Mutating a helical minibinder against a Povalibacter phytoene/squalene synthetase

The starting design was a 65-residue minibinder directed at a Povalibacter phytoene/squalene synthetase, possibly a single domain of it. Every structure and binding outcome described here was computed, and none was measured.

Target: MEDHALNPDLRRQIEAMHTELRQVDSVDPQSRTLLIELLGDITRLLEKSGPGPAEDHNLAERLDELAVHFEAEHPSLGNALRRVVDALGKAGI

Starting design: SKEEIIEEIKRIIEFIEKLKEKLEKLEKEAEENGESKEAIFLIRLIKLALDLAEIKLDSKIKELQ

Backbone model:
């Protein structure tokens, strides 16, 4: 469906989210830091995309940390994050 | 075999697509309910990570074919 030539859409989405995250005052500083770090991890994966294995254990560890951070206030999101970590592990990401 | 690997990758892609659908519903519900901005940002970031995972998996299938 999508190929590497369509990565500019992902880059635009990443840039838009980075801008929104910096400007939103209602996000607490710890959450903002964790989300910026996750965004950085995703950017690195996009910049180094290719047929080889990704550094999925770093992203998976980041997402698990975020699940722990968010699950107390957002149990449905914590559950979804753990399923995402499982999916990424199966994909070798 | 090469065919077995491709079929396993396709099953993982299907699982990822189902998970993205659930995340879209969760995002819409969060927006409608006025849930926290950090939760909405996190859902969006997760969807981007899953999009990237699908692109890498599609590339692996093309390499094996």
């Amino acid at each position: 469906m999508e190929d590497h030539a369509l990565n500019p859409d992902l880059r635009r989405q990443i840039e838009a989210m980075h801008t929104e995250l910096r400007q939103v005052d209602s996000v607490d500083p710890q959450s903002r830091t964790l989300l910026i770090e996750l965004l950085g991890d995703i950017t690195r994966l996009l910049e180094k995309s290719g047929p080889g294995p990704a550094e999925d254990h770093n992203l998976a560890e980041r997402l698990d940390e975020l699940a722990v951070h968010f699950e107390a206030e957002h149990p449905s999101l914590g559950n979804a994050l753990r399923r995402v970590v499982d999916a990424l592990g199966k994909a070798g990401i | 075999s090469k065919e077995e690997i491709i079929e396993e990758i396709k099953r993982i892609i299907e699982f990822i697509e189902k998970l993205k659908e659930k995340l879209e519903k969760l995002e819409k519900e969060a927006e409608e309910n006025g849930e926290s901005k950090e939760a909405i940002f996190l859902i969006r970031l997760i969807k981007l990570a899953l999009d990237l995972a699908e692109i890498k998996l599609d590339s692996k299938i093309k390499e094996l074919q």

The binder laid two helices against a largely helical target surface. Its first helix ran along target Ser76 to Ala91. Its second set Leu42, Leu45, Leu48 and Leu52 against nonpolar target residues including Met17, Leu35, Ile42 and Leu45, while binder Arg44 formed a salt bridge with target Glu20. Each step mutated the binder of the parent, the best design so far.

1. Ser36→Tyr/Leu57→Trp replaced residues that grazed target His74 and Ala91, respectively. Predicted affinity fell sharply. No reliable pose emerged; large aromatic rings may have lacked room at these edges.

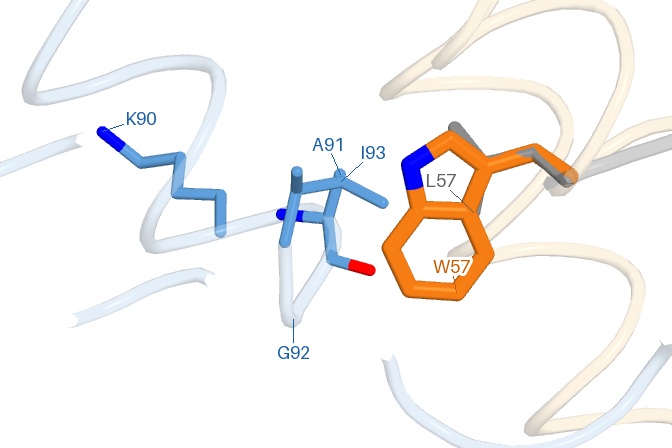
Leu57→Trp overlaid on the parent's pose near target Lys90 to Ile93, with the old side chain gray, the new one orange and target residues blue. The close-ups each come from a single predicted structure, whose polar contacts are dashed; the discussion ignores those that don't recur across predictions.

2. Leu26→Met/Phe41→His/Arg44→Met altered a contact with target Ser76, a ring against target Met17, Glu20, Leu21 and Leu35, and the Glu20 salt bridge. The variant underperformed in silico. Met26 reached target His74 and Leu77, His41 hydrogen-bonded to Glu20, and Met44 met Met17. These gains perhaps failed to repay the lost salt bridge and ring packing.

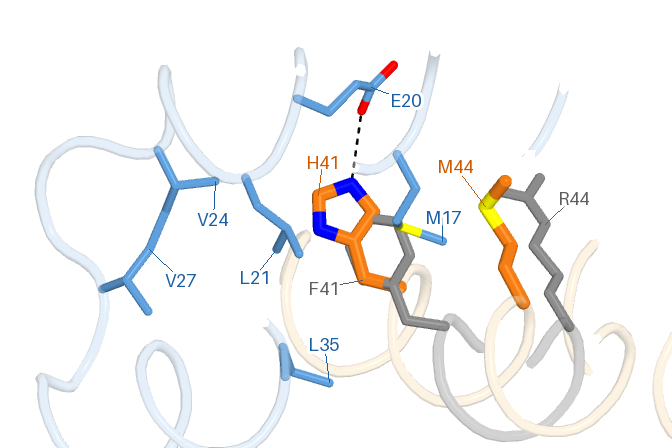
Phe41→His/Arg44→Met beside target Met17, Glu20 and Leu21.

3. Leu23→Arg/Ile46→Gln changed residues that brushed target Ala80 and rested on target Leu81. The pair was predicted to be strongly deleterious. Placement became uncertain, plausibly because polar groups would shed water without finding hydrogen-bond partners.

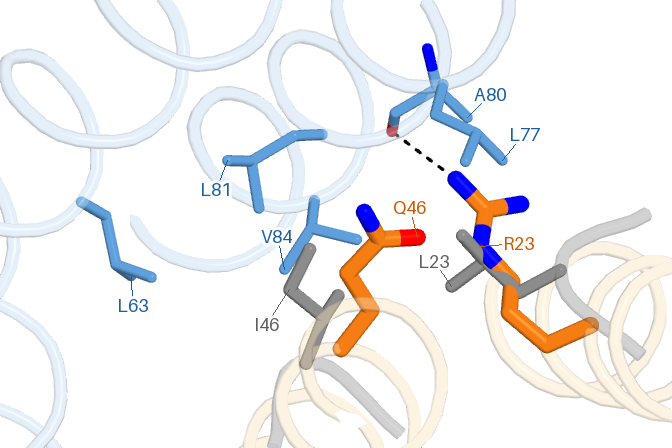
Leu23→Arg/Ile46→Gln near target Leu77, Ala80 and Leu81.

4. Leu19→Ala/Lys62→Asn/Glu63→Lys shortened a leucine lying on target Arg83 and Val84; Lys62 had no lasting contact, and Glu63 skimmed target Pro51. Binding was predicted to weaken greatly, and the pose was unresolved. Lost leucine packing seemed the likeliest cause.

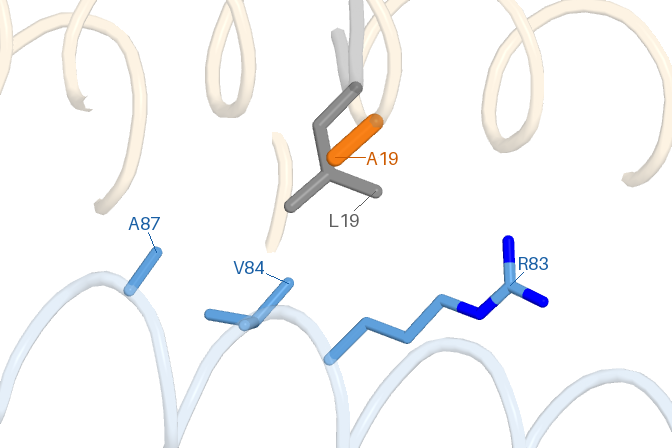
Leu19→Ala facing target Arg83, Val84 and Ala87.

5. Leu45→Lys/Leu57→Thr changed the leucine nestled among target Met17, Leu35, Leu38, Leu39 and Ile42, and the one near target Ala91. The variant fell far behind the parent in silico. Its pose was unreliable, probably because that nonpolar pocket could not compensate a buried charge.

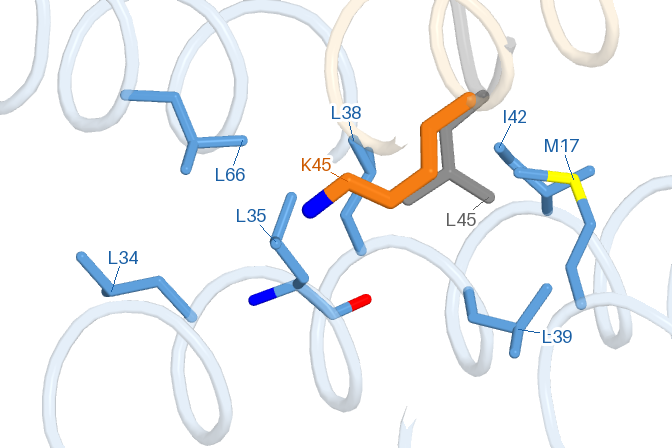
Leu45→Lys overlaid on the parent's pose among target Leu35, Leu38 and Ile42.

6. Leu19→Ala/Leu48→Gln removed the leucines contacting target Arg83 and Val84, and target Ile14, Met17 and Ile42. Predicted affinity dropped steeply. No trustworthy complex formed, perhaps because both helices gave up hydrophobic surface at once.

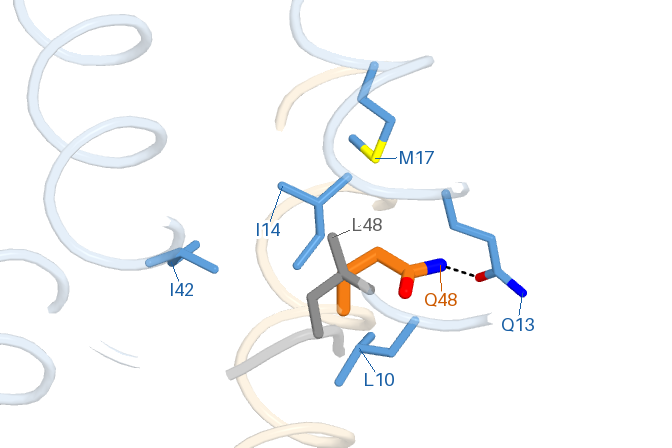
Leu48→Gln near target Ile14, Met17 and Ile42.

7. Leu19→Ala/Phe41→Pro paired the same truncation with replacement of the ring beside target Met17 and Leu21. This was predicted to be highly deleterious, and the binder's position was unclear. Proline lacks a backbone NH and may have distorted the second helix.

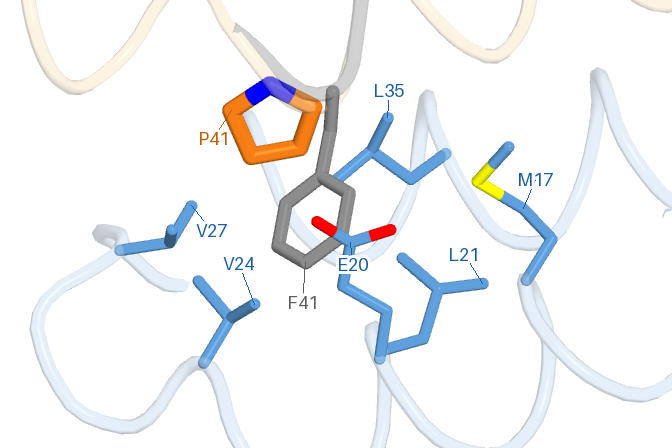
Phe41→Pro beside target Met17, Glu20 and Leu21.

8. Leu48→Val/Leu57→Tyr changed the residues against target Ile14, Met17 and Ile42 and beside target Ala91. The variant underperformed badly in silico, without a dependable pose. Valine is shorter and less favorable in helices, although the tyrosine could also have been responsible.

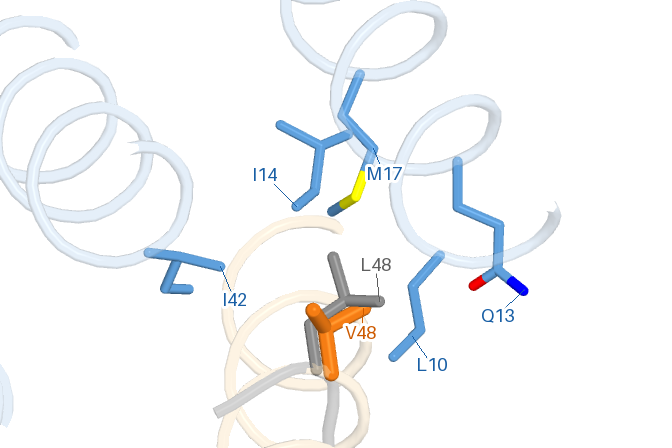
Leu48→Val near target Ile14, Met17 and Ile42.

9. Leu50→Ala/Ala53→Leu trimmed a contact with target Val84 and enlarged a residue just reaching target Leu88 and Ile93. Predicted affinity fell a long way. The pose was uncertain; the exchange may have opened one gap while crowding another spot.

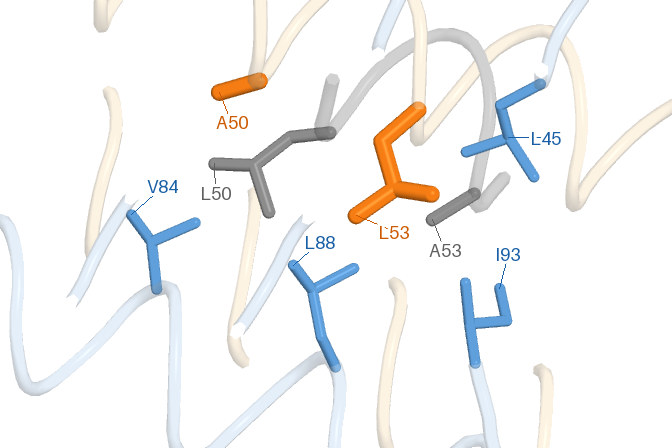
Leu50→Ala/Ala53→Leu near target Val84, Leu88 and Ile93.

10. Phe15→Leu/Leu26→Ile/Leu50→His altered contacts with target Ala87, Ser76 and Val84, respectively. Together they were predicted to weaken binding severely. No clear placement remained, and a polar histidine against valine was one possible cause.

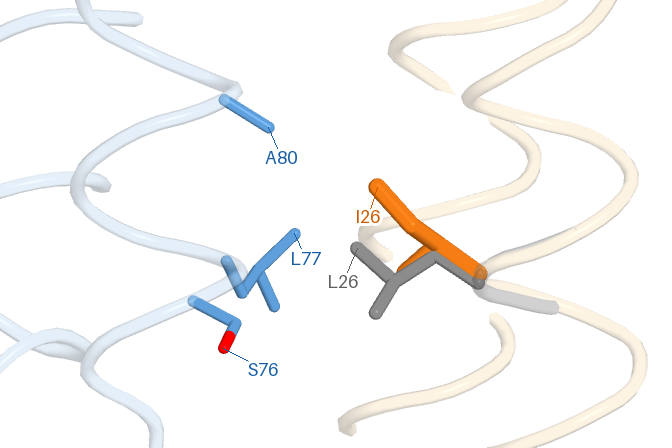
Leu26→Ile overlaid on the parent's pose by target Ser76, Leu77 and Ala80.

11. Leu23→Lys/Glu38→Arg/Leu57→Val changed light contacts with target Ala80 and Ala91, plus a glutamate lying on target Val27, Ser31 and Phe70, close to Asp28. The variant greatly underperformed in silico, with no settled pose. Any relief of repulsion from Asp28 was apparently outweighed, though the contacts did not show by what.

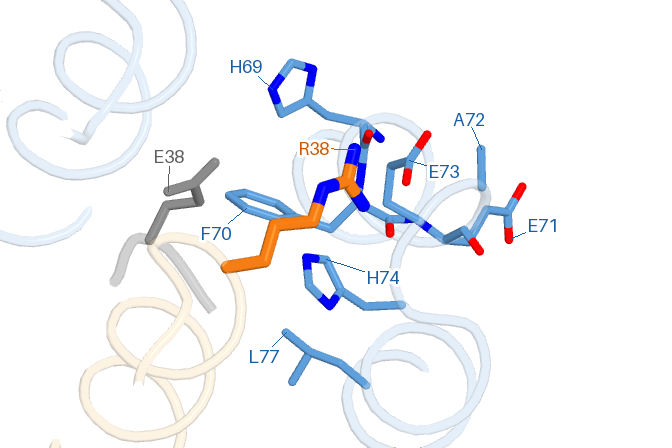
Glu38→Arg overlaid on the parent's pose near target Phe70 and His74.

12. Ile6→Lys/Phe41→Lys/Lys60→Ile replaced the ring by target Met17 and Leu21, along with two residues lacking persistent contacts. A large fall in predicted affinity followed. The complex was poorly defined; lysine might have suited nearby Glu20, but probably not its nonpolar neighbors.

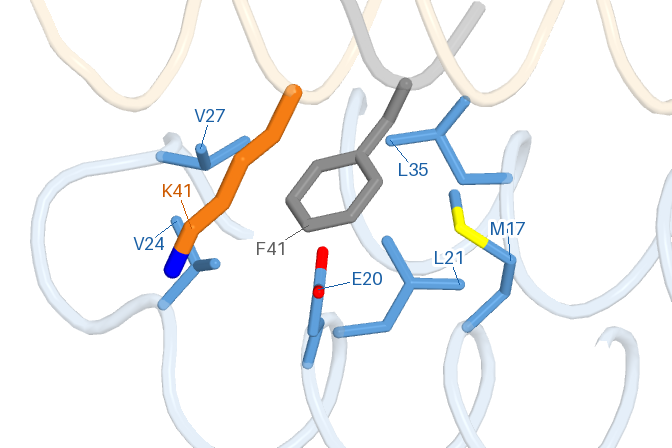
Phe41→Lys beside target Met17, Glu20 and Leu21.

13. Leu42→Asn/Ala53→Ile changed the leucine set among target Leu35, Leu66, Phe70 and Leu77, and the alanine near target Leu88 and Ile93. The pair was predicted to be severely deleterious. No credible pose resulted, consistent with a short amide fitting that hydrophobic pocket poorly.

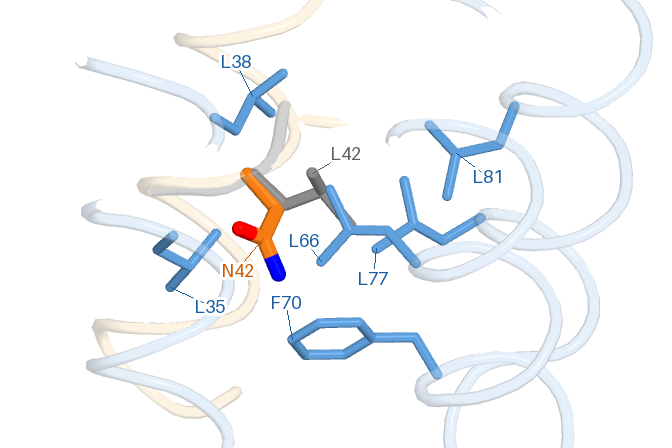
Leu42→Asn overlaid on the parent's pose among target Leu35, Leu66, Phe70 and Leu77.

14. Ala49→Gly/Leu52→Lys altered residues resting on target Ile42 and on target Leu45 and Leu46. Predicted binding weakened drastically, leaving the pose in doubt. Glycine may have loosened the helix while lysine brought charge to a nonpolar patch.

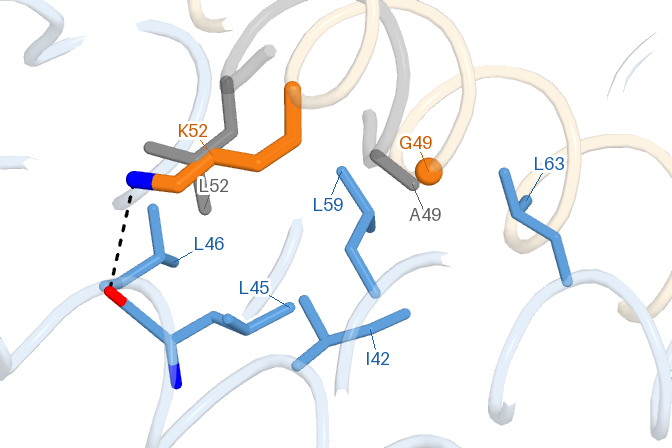
Ala49→Gly/Leu52→Lys near target Ile42, Leu45 and Leu46.

15. Ala39→Met/Leu42→Asn enlarged the alanine against target His74 and again replaced the leucine in the Phe70 pocket. The variant underperformed in silico. Met39 spread across target Phe70, Glu73 and His74, but Asn42 kept only Phe70. The milder decline than in step 13 could have reflected either adding Met39 or retaining Ala53.

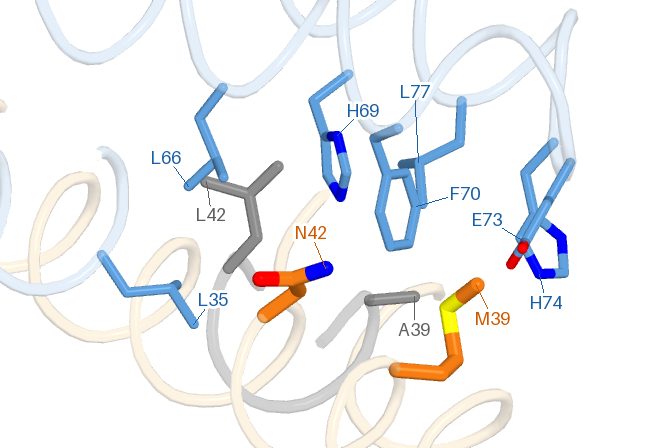
Ala39→Met/Leu42→Asn near target Phe70, Glu73 and His74.

16. Lys22→Asp/Ile55→Met changed a lysine with no stable contact and an isoleucine skirting target Glu2, Asn7 and Leu10. Predicted affinity rose, and this variant became the parent. Met55 settled against target Leu6 and Leu10, probably helped by its longer reach, while Asp22 found no consistent partner. Binder Glu35 also gained a hydrogen bond to target His74, and binder Lys56 one to the target Lys48 backbone.

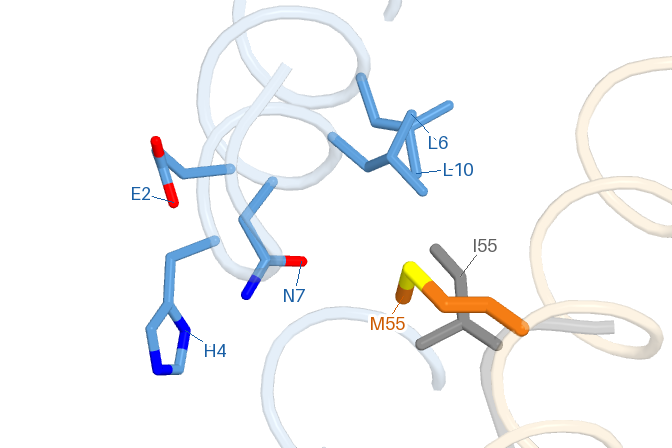
Ile55→Met near target Leu6, Asn7 and Leu10.

17. Leu45→Met/Ala49→Ile, made on that new parent, changed the leucine in the target's Leu35, Leu38 and Ile42 pocket and the alanine touching target Ile42. The pair was predicted to strengthen binding and was carried forward. Met45 preserved the leucine's contacts, while Ile49 additionally reached target Leu59, Leu63 and Leu88. Filling that space seemed the likelier benefit, though neither mutation was tried alone.

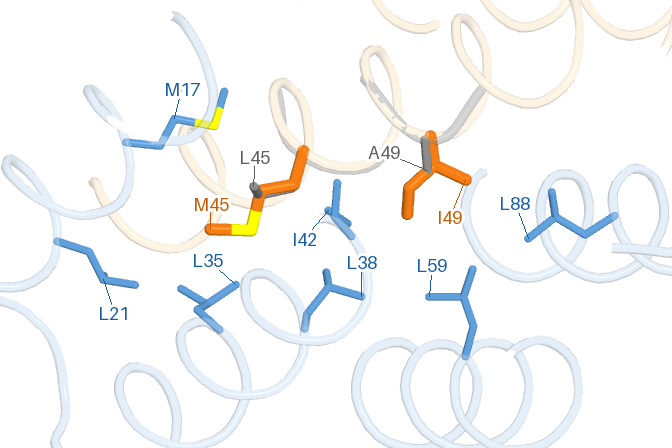
Leu45→Met/Ala49→Ile among target Leu38, Ile42, Leu59 and Leu88.

18. Phe41→Leu/Leu52→Ile/Asp58→Lys changed a ring now lying on target Glu20, Leu21 and Val24, a leucine on target Leu10, Leu45 and Leu46, and an aspartate without lasting contacts. The variant outperformed the parent in silico and was kept. Leu41 retained only Glu20, Ile52 lost Leu10, and Lys58 stayed unengaged. Binder Leu48 gained target Ile42, while binder Arg44 lost target Met17. These contacts did not readily explain the improvement.

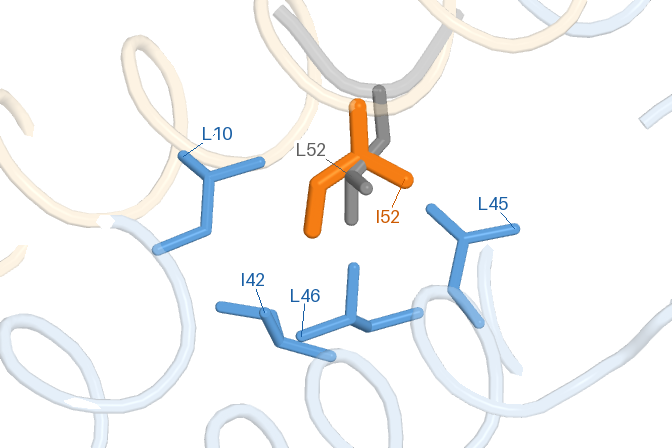
Leu52→Ile near target Leu10, Ile42, Leu45 and Leu46.

The step 18 design was the best overall, carrying all mutations from steps 16 to 18. It far outperformed the starting design in silico, with a confidently predicted interface. In this model, binder Asp22 formed a salt bridge with target Arg83, and binder Lys37 formed one with target Glu20.

Final design: SKEEIIEEIKRIIEFIEKLKEDLEKLEKEAEENGESKEAILLIRMIKLILDIAEMKLKSKIKELQ

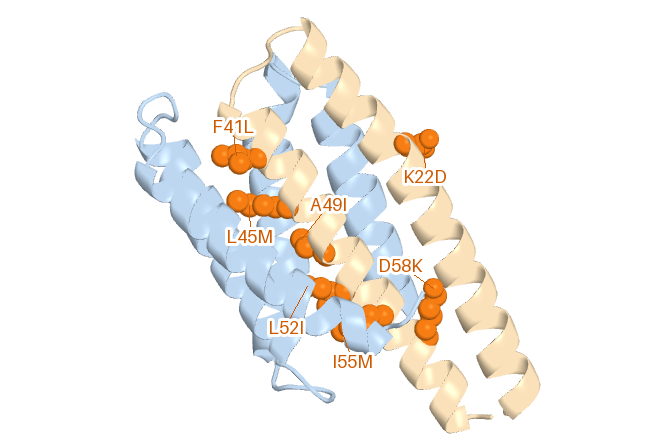
The final complex, with the target pale blue, the binder pale orange and side chains that differ from the start as orange spheres.

For this target, the predictions favored a continuous hydrophobic face on the binder's second helix: leucine at 42 for the target's Phe70 pocket, methionine or leucine at 45 by target Leu35 and Leu38, and isoleucine at 49 reaching target Leu59 and Leu88. Ile46, Leu48, Leu50, isoleucine or leucine at 52, and Met55 extended that face, while position 41 accepted leucine or phenylalanine. On the first helix, they favored keeping Ile12, Phe15, Leu19 and Leu26 along target Ser76 to Ala91. Polar partners fitted at the rim, opposite target Glu20, His74 and Arg83.

The predictions disfavored charges or amides on the hydrophobic face, proline or glycine within the second helix, shortening Leu19, Leu48 or Leu50, enlarging Ala53, and replacing Leu57. Because every step combined mutations, these position-by-position preferences remained inferences.